Side-chain swaps in a minibinder designed against the phosphohistidine phosphatase SixA

The starting design is a 65-residue minibinder that lays its first helix across SixA from an Oceanospirillaceae bacterium, with further support from its second helix and C-terminal tail. All structures here are computed, and each gain or loss in binding is a prediction that no experiment has checked.

Target sequence: MRLLLMRHGEASWQAAADSQRPLTEYGQQQVIQQANNKAIDWQGFEQLLVSPYLRTQQTSALLQEYLGYLGAMTLNNNITPDGQCETVQELLLSLPQVDTILVTHQPLISSLIGYFCDGDIFAGEPMMPASIAVLSGSVFARQCMQLETLAHV

Starting binder sequence: MLSPKERWMLQQYALYFIEEYGLESLDEVREKVIEHFHRKFGRDDLDEVAREVLQEVREGRPPPF

In silico complex, binder last:
Amino acid sequence: MRLLLMRHGEASWQAAADSQRPLTEYGQQQVIQQANNKAIDWQGFEQLLVSPYLRTQQTSALLQEYLGYLGAMTLNNNITPDGQCETVQELLLSLPQVDTILVTHQPLISSLIGYFCDGDIFAGEPMMPASIAVLSGSVFARQCMQLETLAHV
Amino acid sequence: MLSPKERWMLQQYALYFIEEYGLESLDEVREKVIEHFHRKFGRDDLDEVAREVLQEVREGRPPPF
């Protein structure tokens, strides 16, 4: 099974609240570039989990516009910037065991890479705006996955 | 002593907590980090990270997230 982790595109600093920061024009282009990135195999995803922040919703909307169906989409409060890796693991284990996309944020996204691959949230990879990490493994669990692809814009 | 990767990760969390919760002191940052990770870090290491990030915020540098 694959777990595709995507950080939202670049977001504007001009907003009334952090959760309402929209993508910049450049942030939108970053997401479009990743949708067209031949290094990413977008086929076979059946589950799309998106943080409820505006920038992550806009990122997922652009992905779906360019790629079509990416799985059943839900908003999830457990993948906001300060989410807990153990809680994300329990969430994934409670859902269908299928290829899954998370659209989320730093610092959580780097922590998830370290958690699932090395069992150490401090061993993760830095993730730039619109970066994608594809993990693979037999189960969505701590230290049970491998980093297959890391794609920066 | 924190590795470069560990220091970078703690800086990202400290920055997020400072911005999200309006934290202003070393004690507030230290408490929030310990609360979030449910563990203690070396006091000197955590204070160094917290001091650096608080200074960057006070200088008006944009957050990296």
């Amino acid at each position: 099974m694959r777990l595709l982790l995507m950080r939202h595109g670049e977001a504007s600093w001009q907003a009334a609240a952090d959760s309402q920061r929209p993508l910049t024009e450049y942030g939108q282009q970053q997401v479009i570039q990743q949708a067209n990135n031949k290094a990413i195999d977008w086929q076979g995803f059946e589950q799309l989990l998106v943080s409820p922040y505006l920038r992550t919703q806009q990122t997922s909307a652009l992905l779906q516009e360019y790629l079509g169906y990416l799985g059943a989409m839900t908003l999830n409060n457990n993948i906001t910037p300060d989410g807990q890796c153990e809680t994300v693991q329990e969430l994934l284990l409670s859902l269908p065991q299928v290829d899954t996309i998370l659209v989320t944020h730093q610092p959580l996204i780097s922590s998830l890479i370290g958690y699932f691959c090395d069992g150490d949230i401090f061993a993760g990879e830095p993730m730039m705006p619109a970066s994608i990490a594809v993990l693979s493994g037999s189960v969505f669990a701590r230290q049970c996955m491998q980093l297959e692809t890391l794609a920066h814009v | 002593m924190l590795s470069p990767k560990e220091r970078w990760m703690l800086q990202q969390y400290a920055l997020y907590f400072i911005e999200e919760y309006g934290l202003e002191s070393l004690d507030e940052v230290r408490e929030k980090v310990i609360e979030h990770f449910h563990r203690k870090f070396g006091r000197d290491d955590l204070d160094e990270v917290a001091r650096e990030v608080l200074q960057e915020v006070r200088e008006g540098r944009p957050p990296p997230f």

Along helix 1, binder K5 pairs with target E125, W8 lies against target P126, and M9 meets target S110, S111 and F122. Binder Y13 and Y16 both touch target P107, with Y16 also reaching target P81 and D82. The ring of target F122 is further surrounded by binder E6, L10, F37 from helix 2 and F41 from the following loop. In the tail, binder P62 and P63 rest against target W13. Every swap below is made in the binder, and each candidate is built from and compared with the current lead, initially the starting design.

1. With K5N, predicted binding is weaker. Binder K5, near the start of helix 1, forms a salt bridge with target E125 and hydrogen-bonds to the backbone of target A123 and G124. The candidate cannot be placed reliably on the target, so its contacts are unknown. Asparagine is shorter and uncharged, and it probably cannot replace the reach and charge of lysine. The swap is dropped.

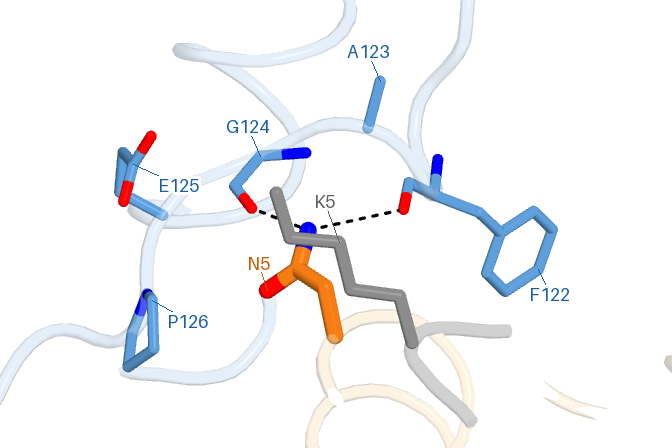
The K5N swap beside target residues F122 to P126, with the old side chain in gray, the new one in orange and the target's residues in blue. These views use one predicted model apiece and draw its polar contacts as dashes; the text counts only contacts that most of the models share.

2. F17G and P64A together underperform in silico. Binder F17 in helix 1 only grazes target D82, and P64 in the tail only grazes target R7, so the old contacts explain little, and the new placement is uncertain. Glycine tends to destabilize helices and losing proline loosens a backbone, so the cost may lie in the binder's own shape. Neither swap is kept.

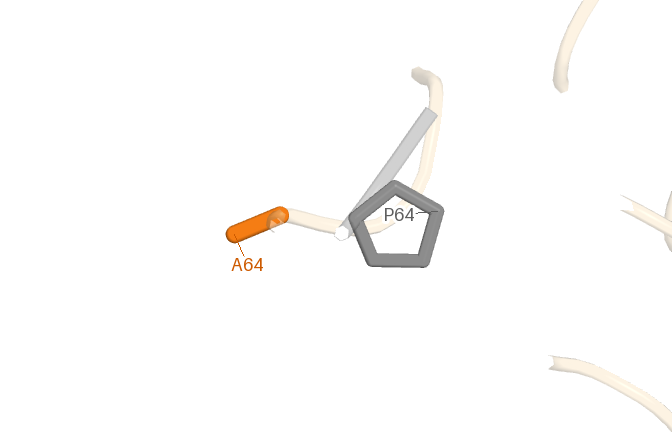
The P64A swap, with no target residue near enough to be drawn.

3. Y13L, H36N and F41V make the modelled interface deteriorate sharply. In the current lead, binder Y13 lies against target P107 and hydrogen-bonds to target S111, H36 in helix 2 touches target D82, and F41 meets target F122. No dependable pose emerges for the candidate. Replacing these rings with smaller side chains plausibly removes too much contact surface, though the swaps cannot be judged separately. All are discarded.

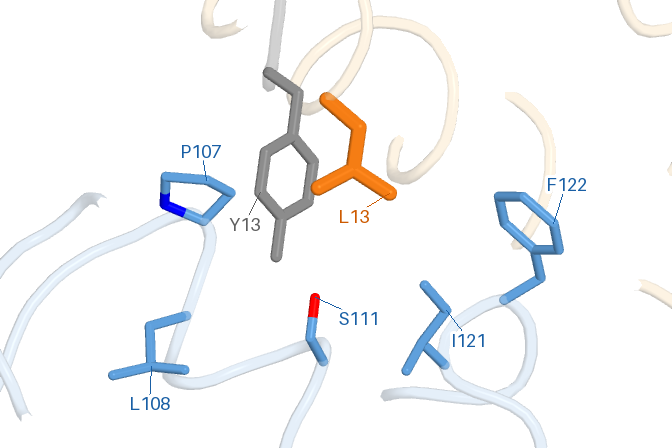
The Y13L swap with target P107, L108, S111, I121 and F122.

4. For K5H, Y13F and H36T, the predicted effect is negative. The binding mode is again unresolved. Histidine at binder position 5 is short and mostly neutral, which suits target E125 poorly and echoes candidate 1. However, phenylalanine also removes the hydroxyl that bonds to target S111, and threonine removes the ring beside target D82, so no single swap can be blamed. The starting design remains the current lead.

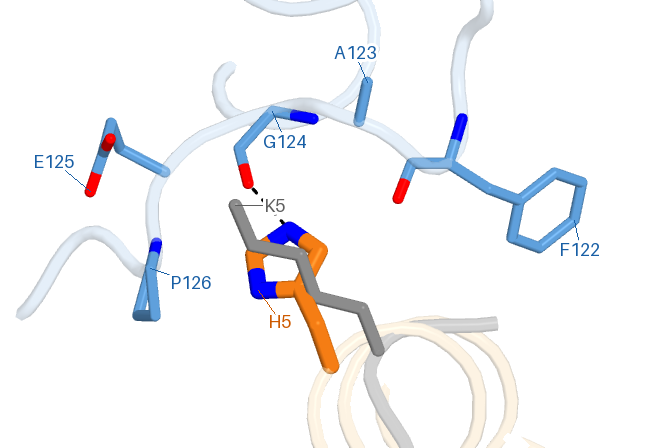
The K5H swap with target F122, A123, G124, E125 and P126.

5. Y16H leaves predicted binding about the same. At this helix 1 position, histidine touches target P81, D82 and P107, just as tyrosine does. A smaller flat ring appears sufficient to cover the prolines, but it brings no advantage and is not adopted.

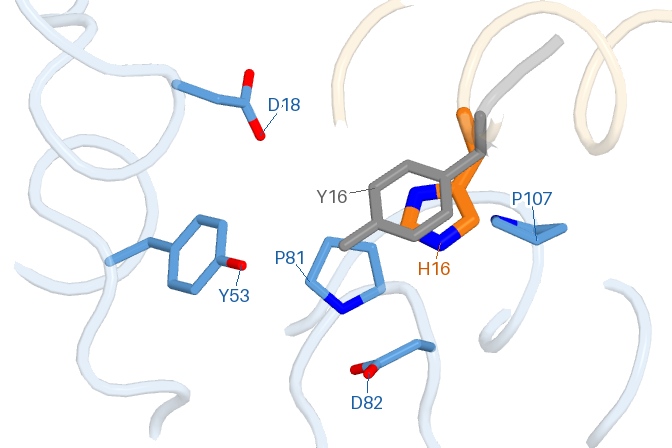
The Y16H swap with target D18, Y53, P81, D82 and P107.

6. The predicted effect of E6F is neutral. Binder E6 in helix 1 lies against target F122, and the new phenylalanine does too. An extra aromatic ring might be expected to help, but other binder side chains already surround target F122, perhaps leaving little surface to bury. Glutamate stays.

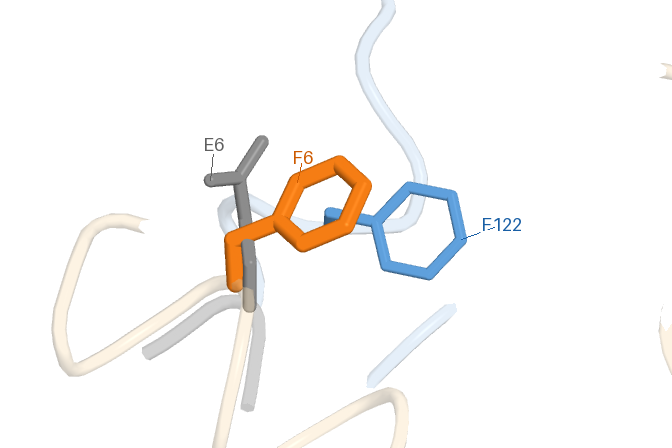
The E6F swap next to target F122.

7. When Y16Q, P62A and F65E are combined, predicted binding is weaker. The swaps remove the binder ring over target P81 and P107, a proline against target W13, and the terminal phenylalanine, whose backbone hydrogen-bonds to target R21. The candidate's position on the target is too uncertain to assign contacts. Flexible glutamine may cover the target prolines less well than a ring, but the tail changes could equally be responsible. The set is rejected.

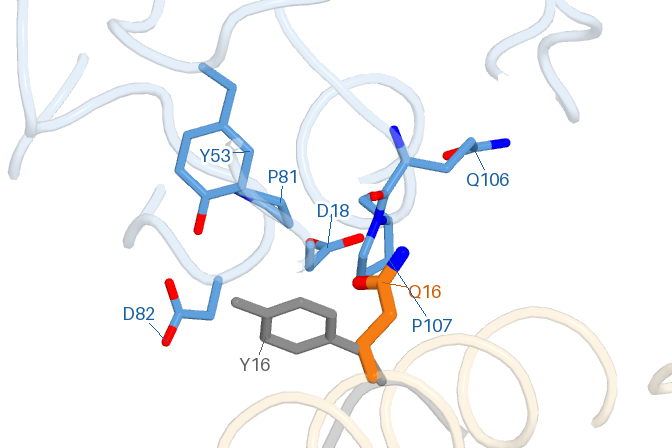
The Y16Q swap, with the variant laid onto the earlier design's pose, near target D18, Y53, P81, D82, Q106 and P107.

8. F65P performs on a par with the current lead in silico. The backbone hydrogen bond from the binder's last residue to target R21 gives way to glancing contacts with target R7, H8, R21 and R55. The phenyl ring thus seems dispensable here, although proline offers no gain in this design and is not carried forward.

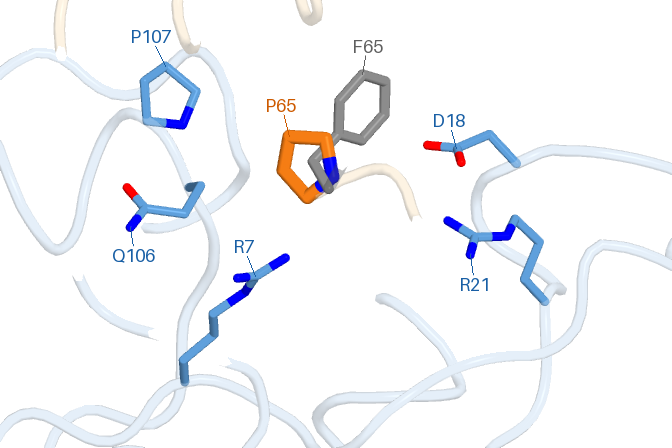
The F65P swap with target R7, D18, R21, Q106 and P107.

9. With W8Y, predicted binding is much stronger. Tryptophan at this helix 1 position rests against target P126. Tyrosine preserves that contact and adds hydrogen bonds to target Q106 and the backbone of target M127. The likely benefit is a ring that covers the proline while presenting a hydroxyl to the polar groups beside it.

Other contacts shift as well. Binder Q12 now meets target P107, and binder E20 no longer sits close to the like-charged target D18. The contact of binder E6 with target F122 and the hydrogen bond from binder Y21 to target D82 disappear. This candidate becomes the current lead.

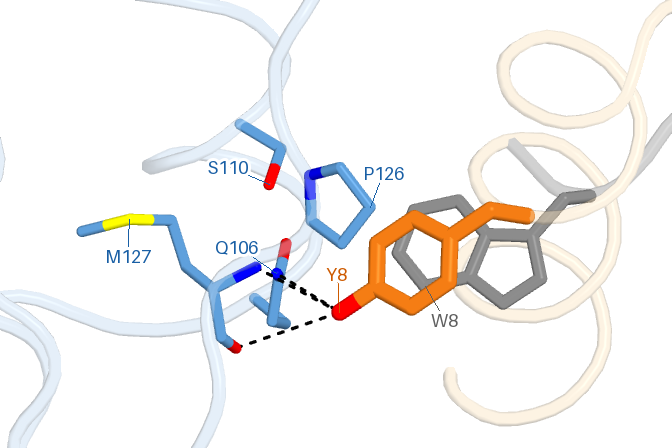
The W8Y swap with target Q106, S110, P126 and M127.

10. E19M has a negative predicted effect. Binder E19 in helix 1 lies against target W13, close to the negative charge of target D18. Methionine removes that possible repulsion but makes no lasting contact with the target. The lost contact may matter more, or this site may simply suit a charged side chain better than a hydrophobic one. The swap is set aside.

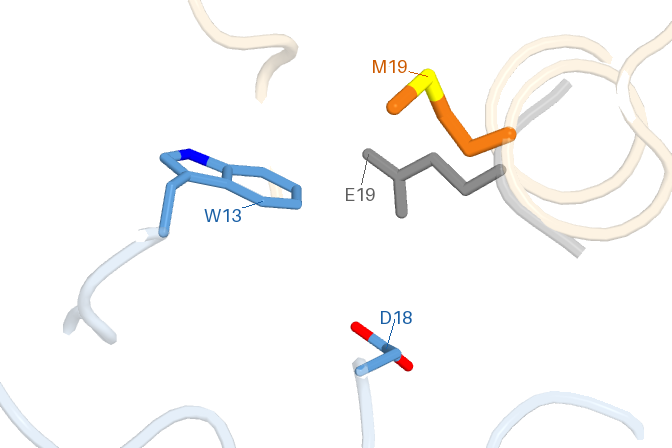
The E19M swap with target W13 and D18.

11. Y16H, now tested alongside binder Y8, leaves the modelled interface essentially unchanged in quality. Histidine again matches the contacts of tyrosine with target P81, D82 and P107. Agreement with candidate 5 suggests that either ring serves here, and tyrosine is retained.

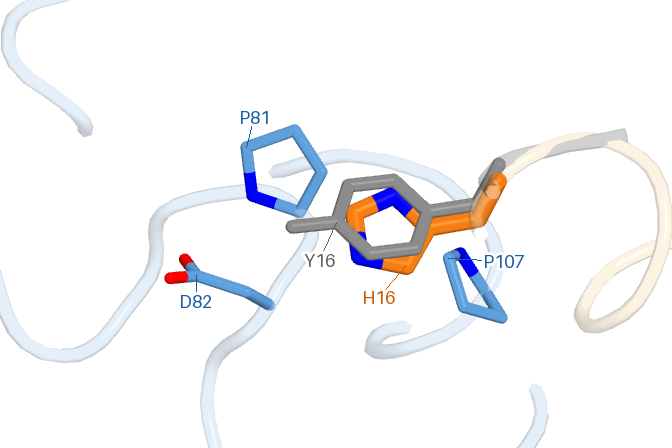
The Y16H swap with target P81, D82 and P107.

12. The candidate carrying E19P, K40V and F41H underperforms badly in silico. Valine at binder position 40, in helix 2, still touches target F122, as lysine does. Proline at 19 loses hold of target W13, and histidine at 41 no longer stays against target F122. Proline can disrupt a helix, and histidine is a more polar partner for a phenyl ring, so both are plausible contributors. None of the swaps is kept.

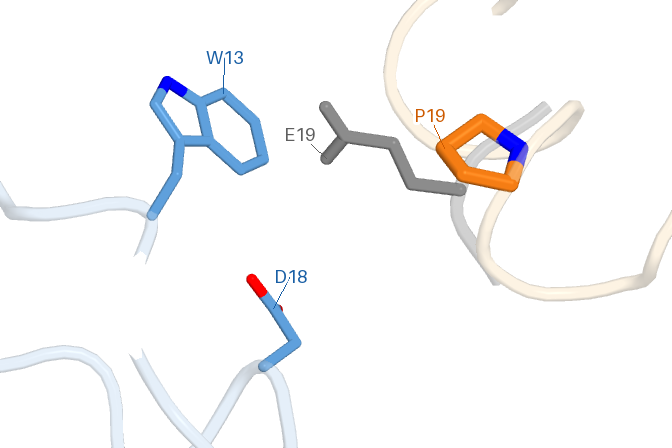
The E19P swap with target W13 and D18.

13. F41Y makes the modelled interface deteriorate. Both rings lie against target F122 from the loop after binder helix 2, so the contacts do not explain the difference. The added hydroxyl may fit poorly in these nonpolar surroundings. Together with the valine and histidine candidates, this points to a narrow preference for phenylalanine, which stays.

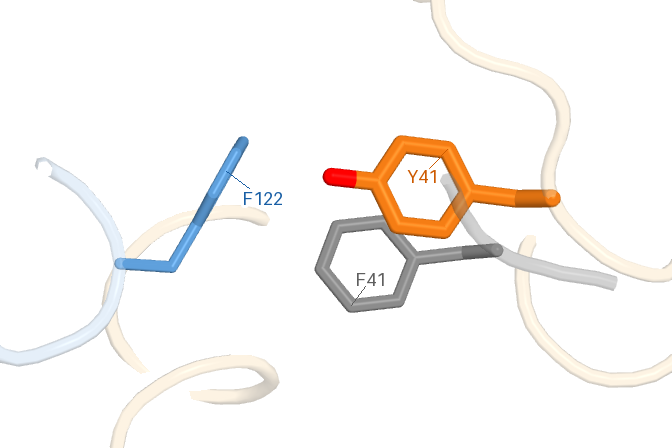
The F41Y swap beside target F122.

14. For K40R, the predicted effect is positive. Like lysine, arginine at binder position 40 lies against target F122, but it also forms a salt bridge with target D120. Its longer reach and broad guanidinium group probably let it engage the carboxylate without leaving the ring. K40R joins W8Y in the current lead.

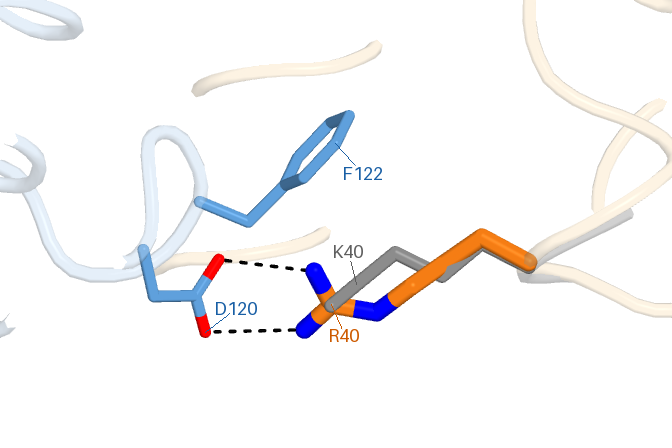
The K40R swap with target D120 and F122.

15. Y8W with Q12E gives much weaker predicted binding. Tryptophan at binder position 8 touches target S110, E125 and P126 but lacks the tyrosine's hydrogen bonds to target Q106 and M127. One helical turn along, binder Q12 lies against target Q106 and P107, whereas glutamate makes just a hydrogen bond to target Q106. Binder Y13 gains contact with target F122, and binder E20 again approaches the like-charged target D18.

Candidate 9 implicates the return to tryptophan as a likely major cause, while the share of Q12E remains unknown. The current lead stands.

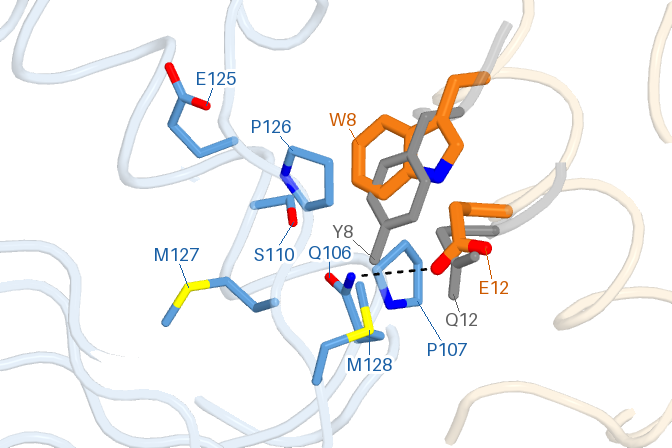
The Y8W and Q12E swaps with target Q106, P107, S110 and E125 to M128.

16. M9L and P63H together outperform the current lead in silico. In helix 1, leucine keeps the methionine's contact with target F122 but trades target S110 and S111 for the nonpolar P107 and I121, a natural setting for a branched hydrocarbon. In the tail, proline only brushes target W13, whereas histidine lies against target E10 and hydrogen-bonds to it. Binder E6 also regains contact with target F122. Either swap could account for the gain, and both are carried forward.

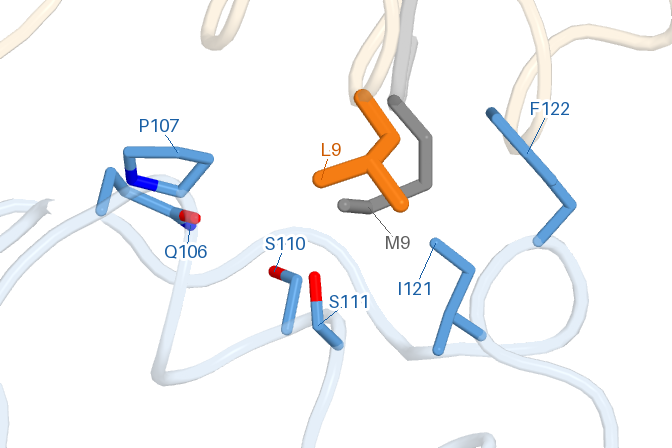
The M9L swap with target Q106, P107, S110, S111, I121 and F122.

17. With L9M and F41L, the modelled interface deteriorates greatly. Methionine at binder position 9 returns to target S110 and S111, keeping target F122 but giving up target P107 and I121. Leucine at 41 fails to stay in touch with target F122. Binder F37 picks up target I121, but binder Q12 loses contact with target Q106, and binder E19 leaves target W13 and D18.

The result is consistent with a preference for leucine at 9 and phenylalanine at 41, without showing which matters more. Both swaps are discarded.

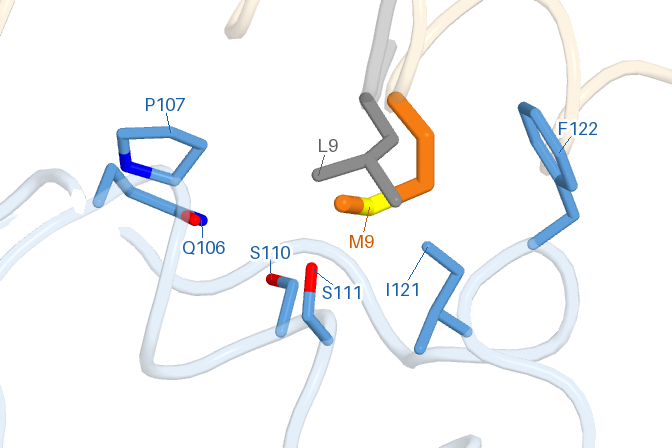
The L9M swap with target Q106, P107, S110, S111, I121 and F122.

18. Y13F, P62A and F65P make the modelled interface improve. Phenylalanine at binder position 13 gives up the hydrogen bond to target S111, keeps target P107 and adds target I121, joining binder L9 on the nonpolar patch.

The tail also engages more closely. Binder P62 has no persistent contact in the current lead, but the backbone of A62 hydrogen-bonds to target W13. Where F65 only skims the surface, the backbone of P65 hydrogen-bonds to target H8 and to the backbone of target Q106. Binder P64 settles against target A11 and W13, and binder E19 gains a salt bridge with target R21.

Y13F and P62A each appeared in an unfavorable combination earlier, and F65P alone was neutral, so the benefit may depend on context and belongs to the set as a whole. All three enter the current lead.

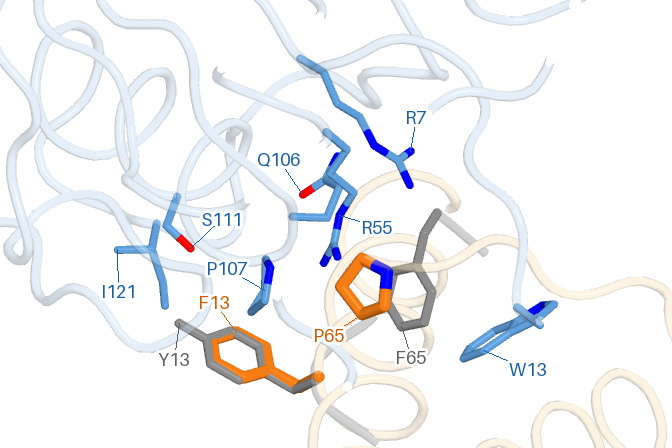
The F65P and Y13F swaps with target R7, W13, R55, Q106, P107, S111 and I121.

19. E19K produces little change in predicted binding. Binder E19 pairs with target R21 while sitting near the like-charged target D18. Lysine instead lies against target W13 and faces the like-charged target R21, exchanging one repulsion for another. Binder V57 gains contact with target W13, and the backbone of binder P65 bonds to target R21 and R55. Against this, backbone hydrogen bonds from binder A62 to target W13 and from binder P64 to target R7 are lost, and binder Y8 sits less closely against target Q106. These changes appear to cancel, and glutamate is retained.

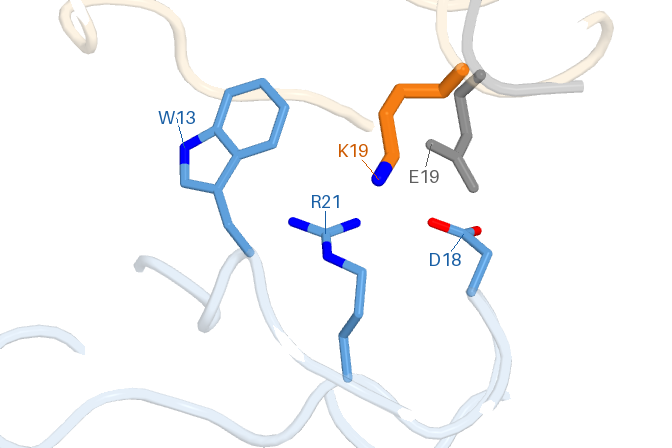
The E19K swap with target W13, D18 and R21.

The best design overall is candidate 18, which carries W8Y, M9L, Y13F, K40R, P62A, P63H and F65P. Its predicted binding is much stronger than that of the starting design, and its interface is modelled with confidence.

Final binder sequence: MLSPKERYLLQQFALYFIEEYGLESLDEVREKVIEHFHRRFGRDDLDEVAREVLQEVREGRAHPP

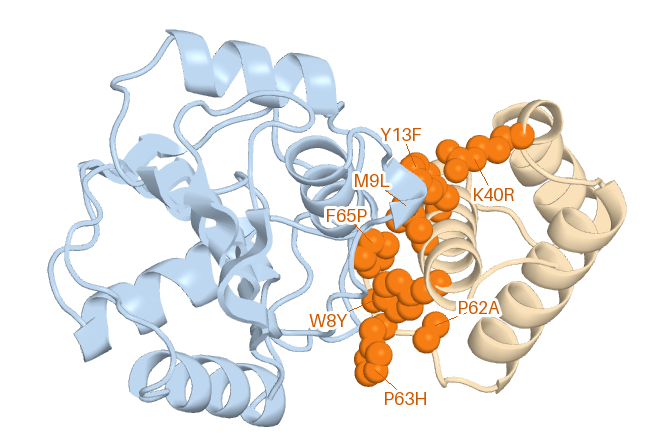
The whole final complex, with the target in pale blue, the binder in pale orange and the side chains that differ from the start as orange spheres.

For this target, the predictions favor nonpolar cover over target P107, I121 and F122, supplied by binder L9, L10, F13, F37 and F41. Around that patch they favor polar groups with enough reach to meet specific partners. Tyrosine at binder position 8, bonding to target Q106 and the M127 backbone, gives the clearest single gain. Arginine at 40 pairs with target D120, and lysine at 5 with target E125.

Binder position 16 accepts tyrosine or histidine over target P81 and P107, and position 19 tolerates either charge between target D18 and R21. The favored tail uses alanine at 62 and prolines at 64 and 65 to present its backbone to target R7, H8, W13 and Q106. The evidence for the tail and for L9 and F13 comes from combined swaps, and the bond from binder H63 to target E10 is not among the final contacts.

The predictions argue against tryptophan at binder position 8, short neutral residues at 5, methionine or proline at 19, and replacing phenylalanine at 41, where even an added hydroxyl is unfavorable.